Scientist: What surface does this nanobody cover on its target, a DUF1150 domain-containing protein from Pseudomonadota? Here are the sequences.

Target: MLNDENTPRFDAEPIVYIRHLGADEVQDLVPANALEGIGRPEDLFIVSSADGQQLAIVEGRDAAFAAARLHDLTPVSVH

Starting binder: DVQLVESGGGLVQPGGSLRLSCAASESIFIYAIMAWYRQGPGEQRELVAVISIGGSTTYADSVKGRFTISRDNAKNMVYLLMSNLRPEDTAVYYCNRRFMRPWGQGTQVTVSS

Here is the predicted structure of the unmutated complex.
């Protein structure tokens, strides 16, 4: 049996994880001027890479999933 | 359509400075990690600098101490200040959200005496 070449290959775009931001995290991560004009600041979600790098913040869970797919990423929910 | 616009490139002498700008005029992210990349003649695109959501910065070894990435969140702009430029810095420079597509058109930087 040869090495990893016989493992089913995964050709999908990079997986990203989407989770809700708590109020303390919003204060730590989001500049105050980025919160201007947001309808529901309690409804922010973070998109993170598989190795845990924080990539982006979006208002709304469905919007976060749509945003990831628009940029050729494969979103999954966590937490 | 992609709404990433790089600008500020040009012809500069060795030892000179340039500031590149990146405007993301349309984005569904309210805040994102941002990066500068470059692609020299016949080369693959390489990562140059990253500014994280938390504000920390990282740089490729070849540009450390000479390049500075920064952002102005009020203007939704990202900058790359390039100092002490060398001929090997000649490339098309691109900004993007890390790991994401599509790419903008880039801005050409040419360092030549």
């Amino acid at each position: 049996m040869l090495n990893d070449e016989n493992t089913p290959r995964f050709d999908a775009e990079p997986i990203v994880y989407i989770r809700h931001l708590g109020a303390d995290e919003v204060q730590d991560l989001v500049p105050a001027n980025a919160l201007e004009g947001i309808g529901r600041p309690e409804d922010l979600f973070i998109v993170s890479s598989a190795d845990g790098q924080q990539l982006a913040i979006v208002e709304g869970r469905d919007a976060a999933f749509a945003a990831a797919r628009l940029h050729d990423l494969t979103p999954v929910s966590v937490h | 359509d992609v709404q990433l616009v790089e600008s500020g490139g040009g012809l500069v002498q060795p030892g000179g400075s340039l500031r590149l700008s990146c405007a993301a005029s349309e984005s569904i992210f309210i805040y994102a990690i941002m990066a500068w990349y470059r692609q020299g003649p016949g080369e693959q695109r390489e990562l140059v600098a990253v500014i994280s959501i938390g504000g920390s910065t990282t740089y490729a070894d070849s540009v450390k101490g000479r390049f500075t990435i920064s952002r102005d969140n009020a203007k939704n702009m990202v900058y790359l200040l390039m100092s002490n430029l060398r001929p090997e810095d000649t490339a098309v420079y691109y900004c993007n959200r890390r790991f994401m597509r599509p790419w903008g058109q880039g801005t050409q930087v040419t360092v030549s005496s």

Colleague: It covers a largely hydrophobic face, formed by a strand running through Leu55, Ala56, Ile57 and Val58, a helix bearing Ala67 and His71, and a patch around Ile38 and Leu44. All structures and binding outcomes here come from a prediction model, not from measurement. Numbering is sequential along each chain, with no antibody scheme. Each trial mutates the binder and is compared with the parent, the best design so far.

Scientist: What does phenylalanine 29 to tyrosine do in CDR1?

Colleague: Computed binding goes down sharply. Phe29 rests against the target's Ala56, Val58, Ala67 and His71, whereas the tyrosine variant has no reliable pose. The added hydroxyl may fit poorly in this mostly nonpolar site.

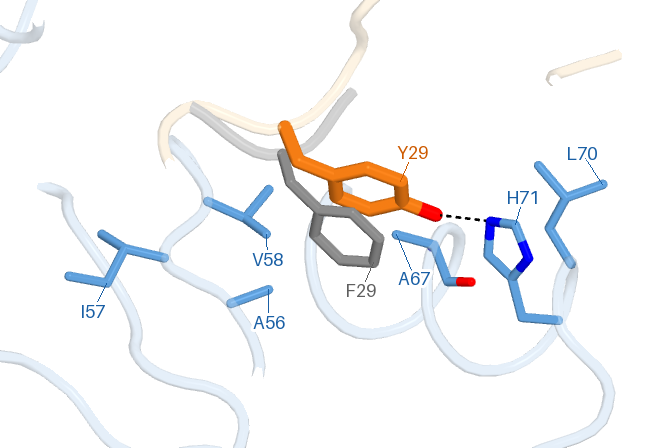
Phenylalanine 29 to tyrosine near the target's Ala56, Val58, Ala67 and His71, with the old side chain gray, the new one orange and target residues blue. Only one of the repeated predictions is pictured each time, with dashes for its possible hydrogen bonds; some don't hold up in repeat predictions, and the text doesn't count them.

Scientist: And phenylalanine 29 to leucine?

Colleague: It is strongly disfavored by the calculation, and the complex becomes uncertain. Leucine keeps the hydrophobicity, so the ring's reach and flat shape probably matter too.

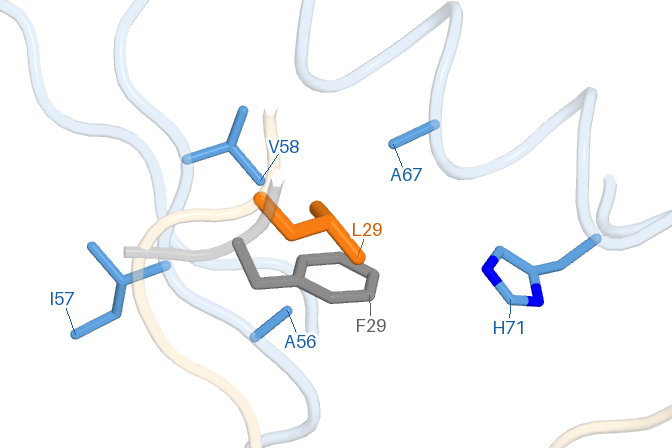
Phenylalanine 29 to leucine beside the target's Ala56, Val58, Ala67 and His71.

Scientist: What about alanine 32 to lysine, in the same loop?

Colleague: That is a much poorer predicted binder. Ala32 touches the target's Ala56, between binder residues that hydrogen-bond to the strand's backbone. Lysine gives no dependable arrangement, perhaps because a long side chain has no room there.

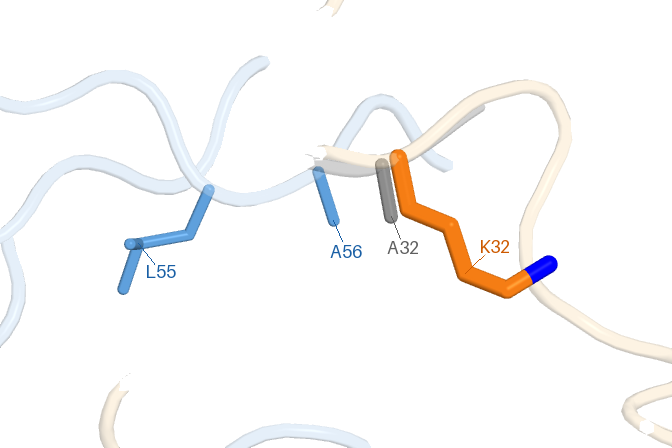
Alanine 32 to lysine next to the target's Leu55 and Ala56.

Scientist: In CDR3, how does arginine 101 to asparagine fare?

Colleague: It is predicted to be highly deleterious, with no trustworthy pose. Arg101 hydrogen-bonds to the target's His71 through its backbone, which asparagine could also do, so the contacts don't explain the loss.

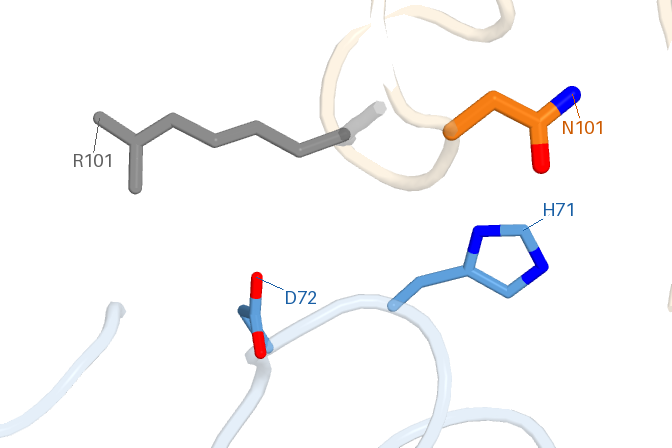
Arginine 101 to asparagine, laid onto the parent's pose, near the target's His71 and Asp72.

Scientist: What happens with isoleucine 33 to methionine in CDR1?

Colleague: Computed binding goes up, and this becomes the parent. Met33 keeps isoleucine's packing and backbone hydrogen bond with the target's Leu55, but leaves Gln53. Elsewhere, the binder's Ile28 gains the target's Ala63, its Ile53 loses Leu55, and its Arg98 loses a hydrogen bond to Gln53. A flexible, unbranched side chain may settle more easily against the strand.

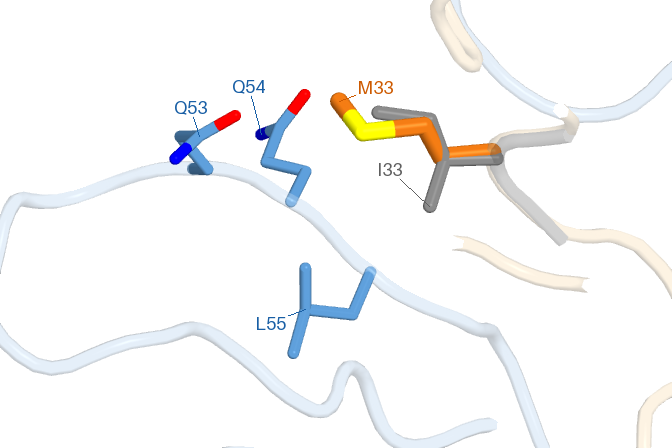
Isoleucine 33 to methionine alongside the target's Gln53, Gln54 and Leu55.

Scientist: How about isoleucine 30 to serine?

Colleague: The calculation disfavors it heavily. Ile30 nestles against the target's Ile38, Leu44 and Ile57, and its backbone pairs with Ile57. Serine yields no convincing complex, presumably because it is too small and polar to cover hydrophobic surface.

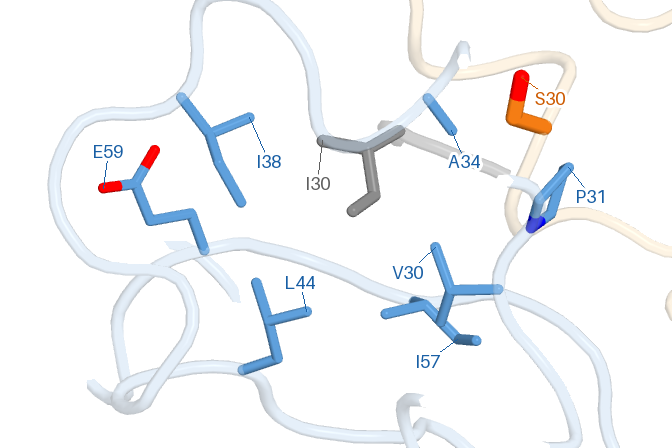
Isoleucine 30 to serine, laid onto the parent's pose, near the target's Ile38, Leu44 and Ile57.

Scientist: And tyrosine 31 to glycine together with methionine 33 to phenylalanine?

Colleague: The pair makes a far poorer predicted binder, without a reliable pose. In the parent, Tyr31 lies against the target's Pro31 and pairs with the Ile57 backbone, while Met33 holds Leu55. Glycine could loosen the loop and phenylalanine could crowd the strand, but this trial cannot separate them.

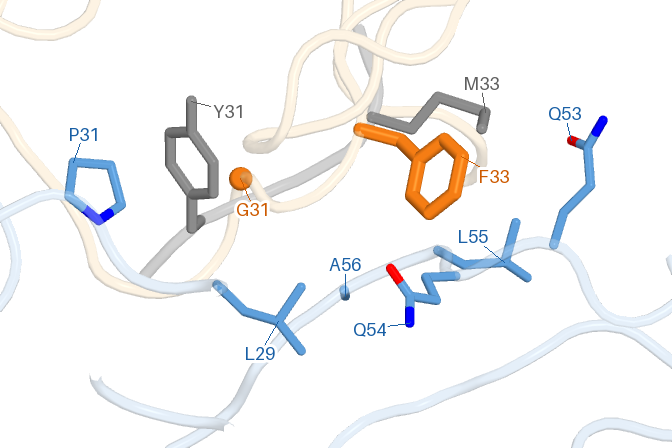
Tyrosine 31 to glycine and methionine 33 to phenylalanine, near the target's Pro31, Gln53 and Leu55.

Scientist: What does phenylalanine 29 to tryptophan give?

Colleague: It is predicted to be deleterious. Trp29 keeps phenylalanine's partners, reaches the target's Val47 and Ala68, and hydrogen-bonds to His71, while the binder's Ile53 regains Leu55. Those gains don't account for the decline, though the larger ring may fit with some strain.

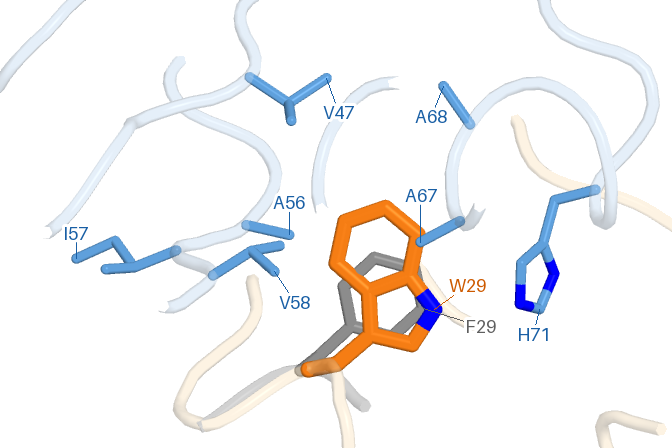
Phenylalanine 29 to tryptophan among the target's Val47, Val58, Ala67, Ala68 and His71.

Scientist: And phenylalanine 99 to threonine in CDR3?

Colleague: Computed binding goes down. Phe99 leans on the target's Leu55, but threonine makes no lasting contact, probably because it is too short. The binder's Ile53 returns to Leu55, and its Arg98 touches and hydrogen-bonds to Gln53, apparently without making up the difference.

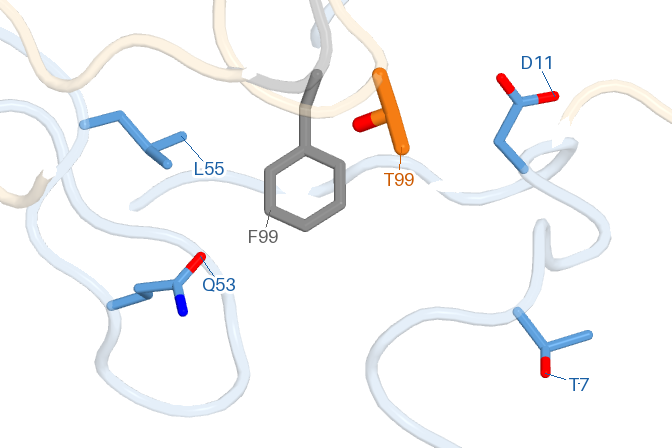
Phenylalanine 99 to threonine near the target's Gln53 and Leu55.

Scientist: How does phenylalanine 29 to methionine compare?

Colleague: It is a poorer predicted binder than the parent. Met29 still meets the target's Ala56, Ala67 and His71 but misses Val58, although the binder's Ile53 recovers Leu55. Phenylalanine seems to match this site's shape better than any of these replacements.

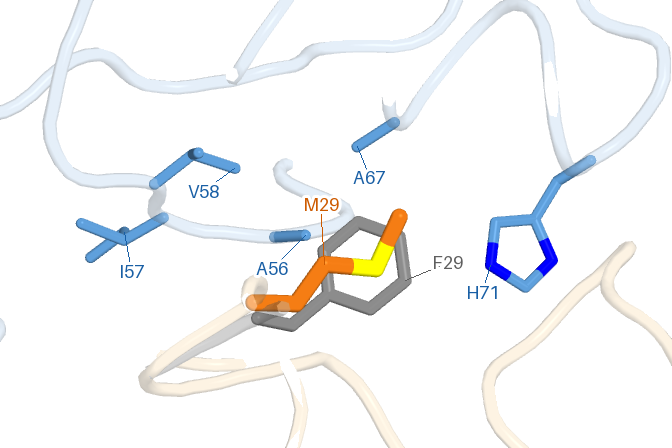
Phenylalanine 29 to methionine beside the target's Ala56, Val58, Ala67 and His71.

Scientist: What about alanine 32 to tryptophan?

Colleague: Computed binding falls steeply, and no clear pose emerges. As with lysine, the space where alanine meets the target's Ala56 looks too tight.

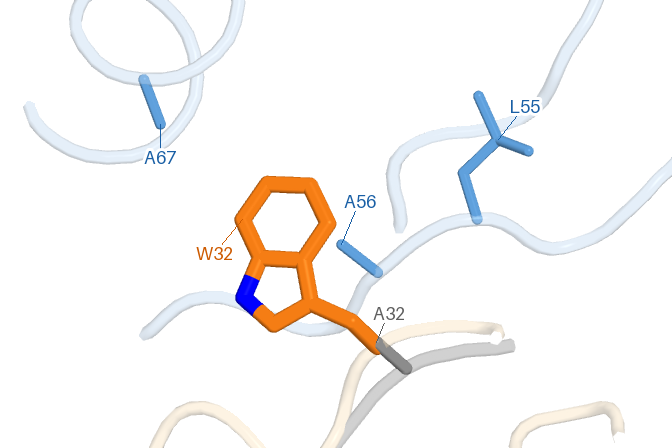
Alanine 32 to tryptophan near the target's Leu55, Ala56 and Ala67.

Scientist: And arginine 98 to asparagine in CDR3?

Colleague: That is strongly disfavored by the calculation. In this parent, Arg98 forms a salt bridge with the target's Asp4. Asparagine is shorter and uncharged, which may be why the binder can no longer be placed with confidence.

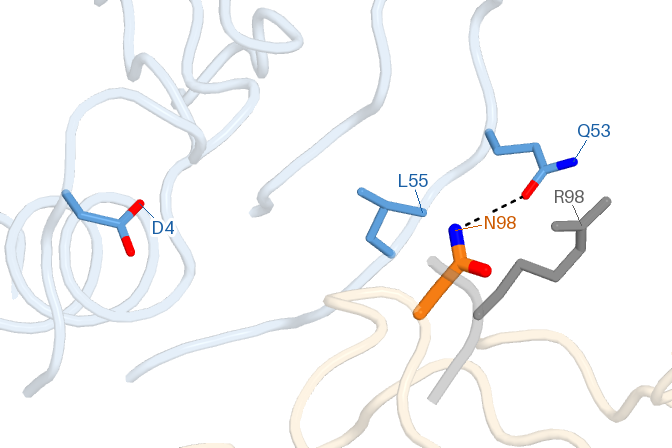
Arginine 98 to asparagine with the target's Asp4, Gln53 and Leu55.

Scientist: In CDR2, what does isoleucine 53 to tyrosine do?

Colleague: It is predicted to be very deleterious. The binder's Ile53 fits against the target's Leu29, Gln54, Ala56 and Ile57. Tyrosine leaves the pose unresolved, suggesting that a long, rigid ring cannot substitute for a compact hydrophobe there.

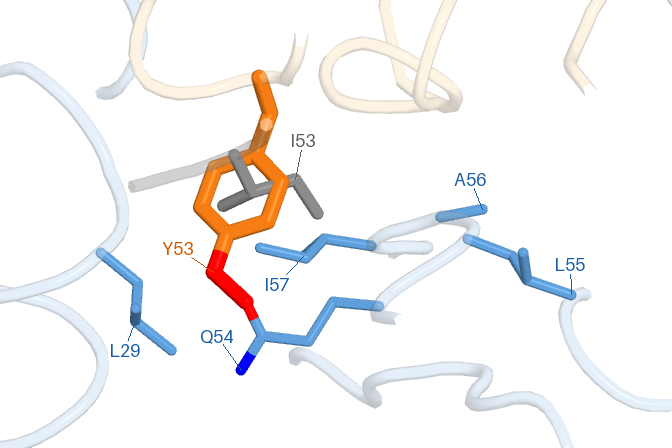
Isoleucine 53 to tyrosine near the target's Leu29, Gln54, Ala56 and Ile57.

Scientist: How does alanine 32 to proline turn out?

Colleague: It is a much poorer predicted binder, with no credible pose to replace alanine's contact with the target's Ala56. Proline is fairly small, but it restricts the backbone and lacks an amide hydrogen. This position seems to need both little bulk and an undistorted backbone.

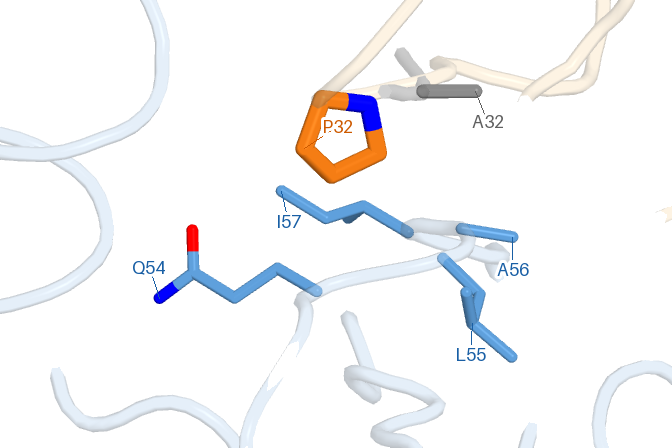
Alanine 32 to proline beside the target's Leu55, Ala56 and Ile57.

Scientist: What about isoleucine 28 to proline together with phenylalanine 99 to lysine?

Colleague: The combination is favored by the calculation and becomes the parent. In CDR1, Pro28 keeps the target's Ala67 but gives up Ala63. Lys99 still lies against Leu55, and adds a salt bridge with Asp51 and a hydrogen bond to Gln53. The binder's Val2 also gains His71, and its Met100 gains Leu55. Lysine's long stem and charged tip plausibly suit this polar edge, but neither mutation appears alone, so neither can take the credit.

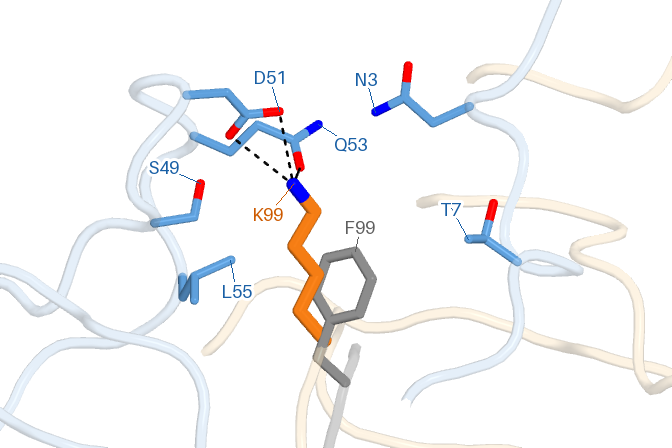
Phenylalanine 99 to lysine near the target's Asp51, Gln53 and Leu55.

Scientist: And isoleucine 30 to phenylalanine?

Colleague: It is predicted to be beneficial, and it is kept. Whereas Ile30 faced the target's Ile38, Leu44 and Ile57, Phe30 occupies the site formed by Ala56, Val58, Ala67 and His71. The binder's Phe29 leaves Ala56 and Ala67 for Ala34, Ile38 and Leu44, and its Pro28 loses Ala67. The loop appears to rearrange so that each hydrophobic site receives a phenylalanine.

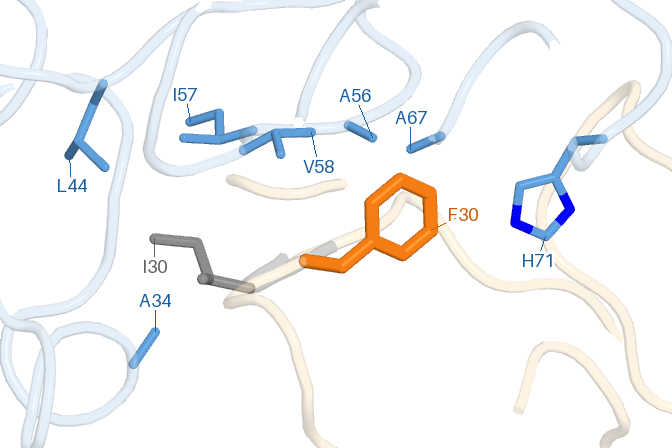
Isoleucine 30 to phenylalanine among the target's Leu44, Ala56, Val58, Ala67 and His71.

Scientist: Which design is best overall?

Colleague: That one, carrying Pro28, Phe30, Met33 and Lys99. It is a far better predicted binder than the start, with a confidently modelled interface.

Final binder: DVQLVESGGGLVQPGGSLRLSCAASESPFFYAMMAWYRQGPGEQRELVAVISIGGSTTYADSVKGRFTISRDNAKNMVYLLMSNLRPEDTAVYYCNRRKMRPWGQGTQVTVSS

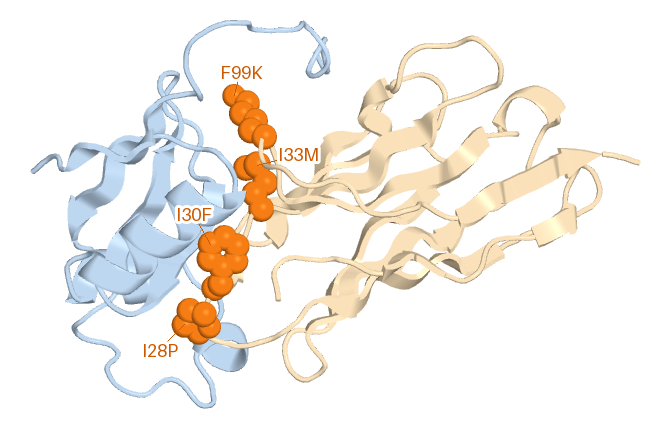
The whole final complex, with the target pale blue, the binder pale orange and side chains that differ from the start as orange spheres.

Scientist: So what does this target want from a binder?

Colleague: The predictions favor a CDR1 that fills both hydrophobic sites, with Phe29 toward the target's Ile38 and Leu44, and Phe30 toward Val58, Ala67 and His71. The loop also pairs backbones with the target, through Phe29 to Glu59, Tyr31 to Ile57 and Met33 to Leu55. Elsewhere on the binder, they favor alanine at 32, a flexible hydrophobe at 33, a compact one at 53, and arginines retained at 98 and 101. Position 99 seems to need enough length to reach the target's Leu55, and lysine there also meets Asp51.

They disfavor bulk or proline at 32, a small polar residue at 30 or 99, tyrosine at 53, asparagine at 98 or 101, and glycine at 31 combined with phenylalanine at 33. They also disfavor tyrosine, leucine, tryptophan or methionine at 29, although those trials describe the loop before it rearranges.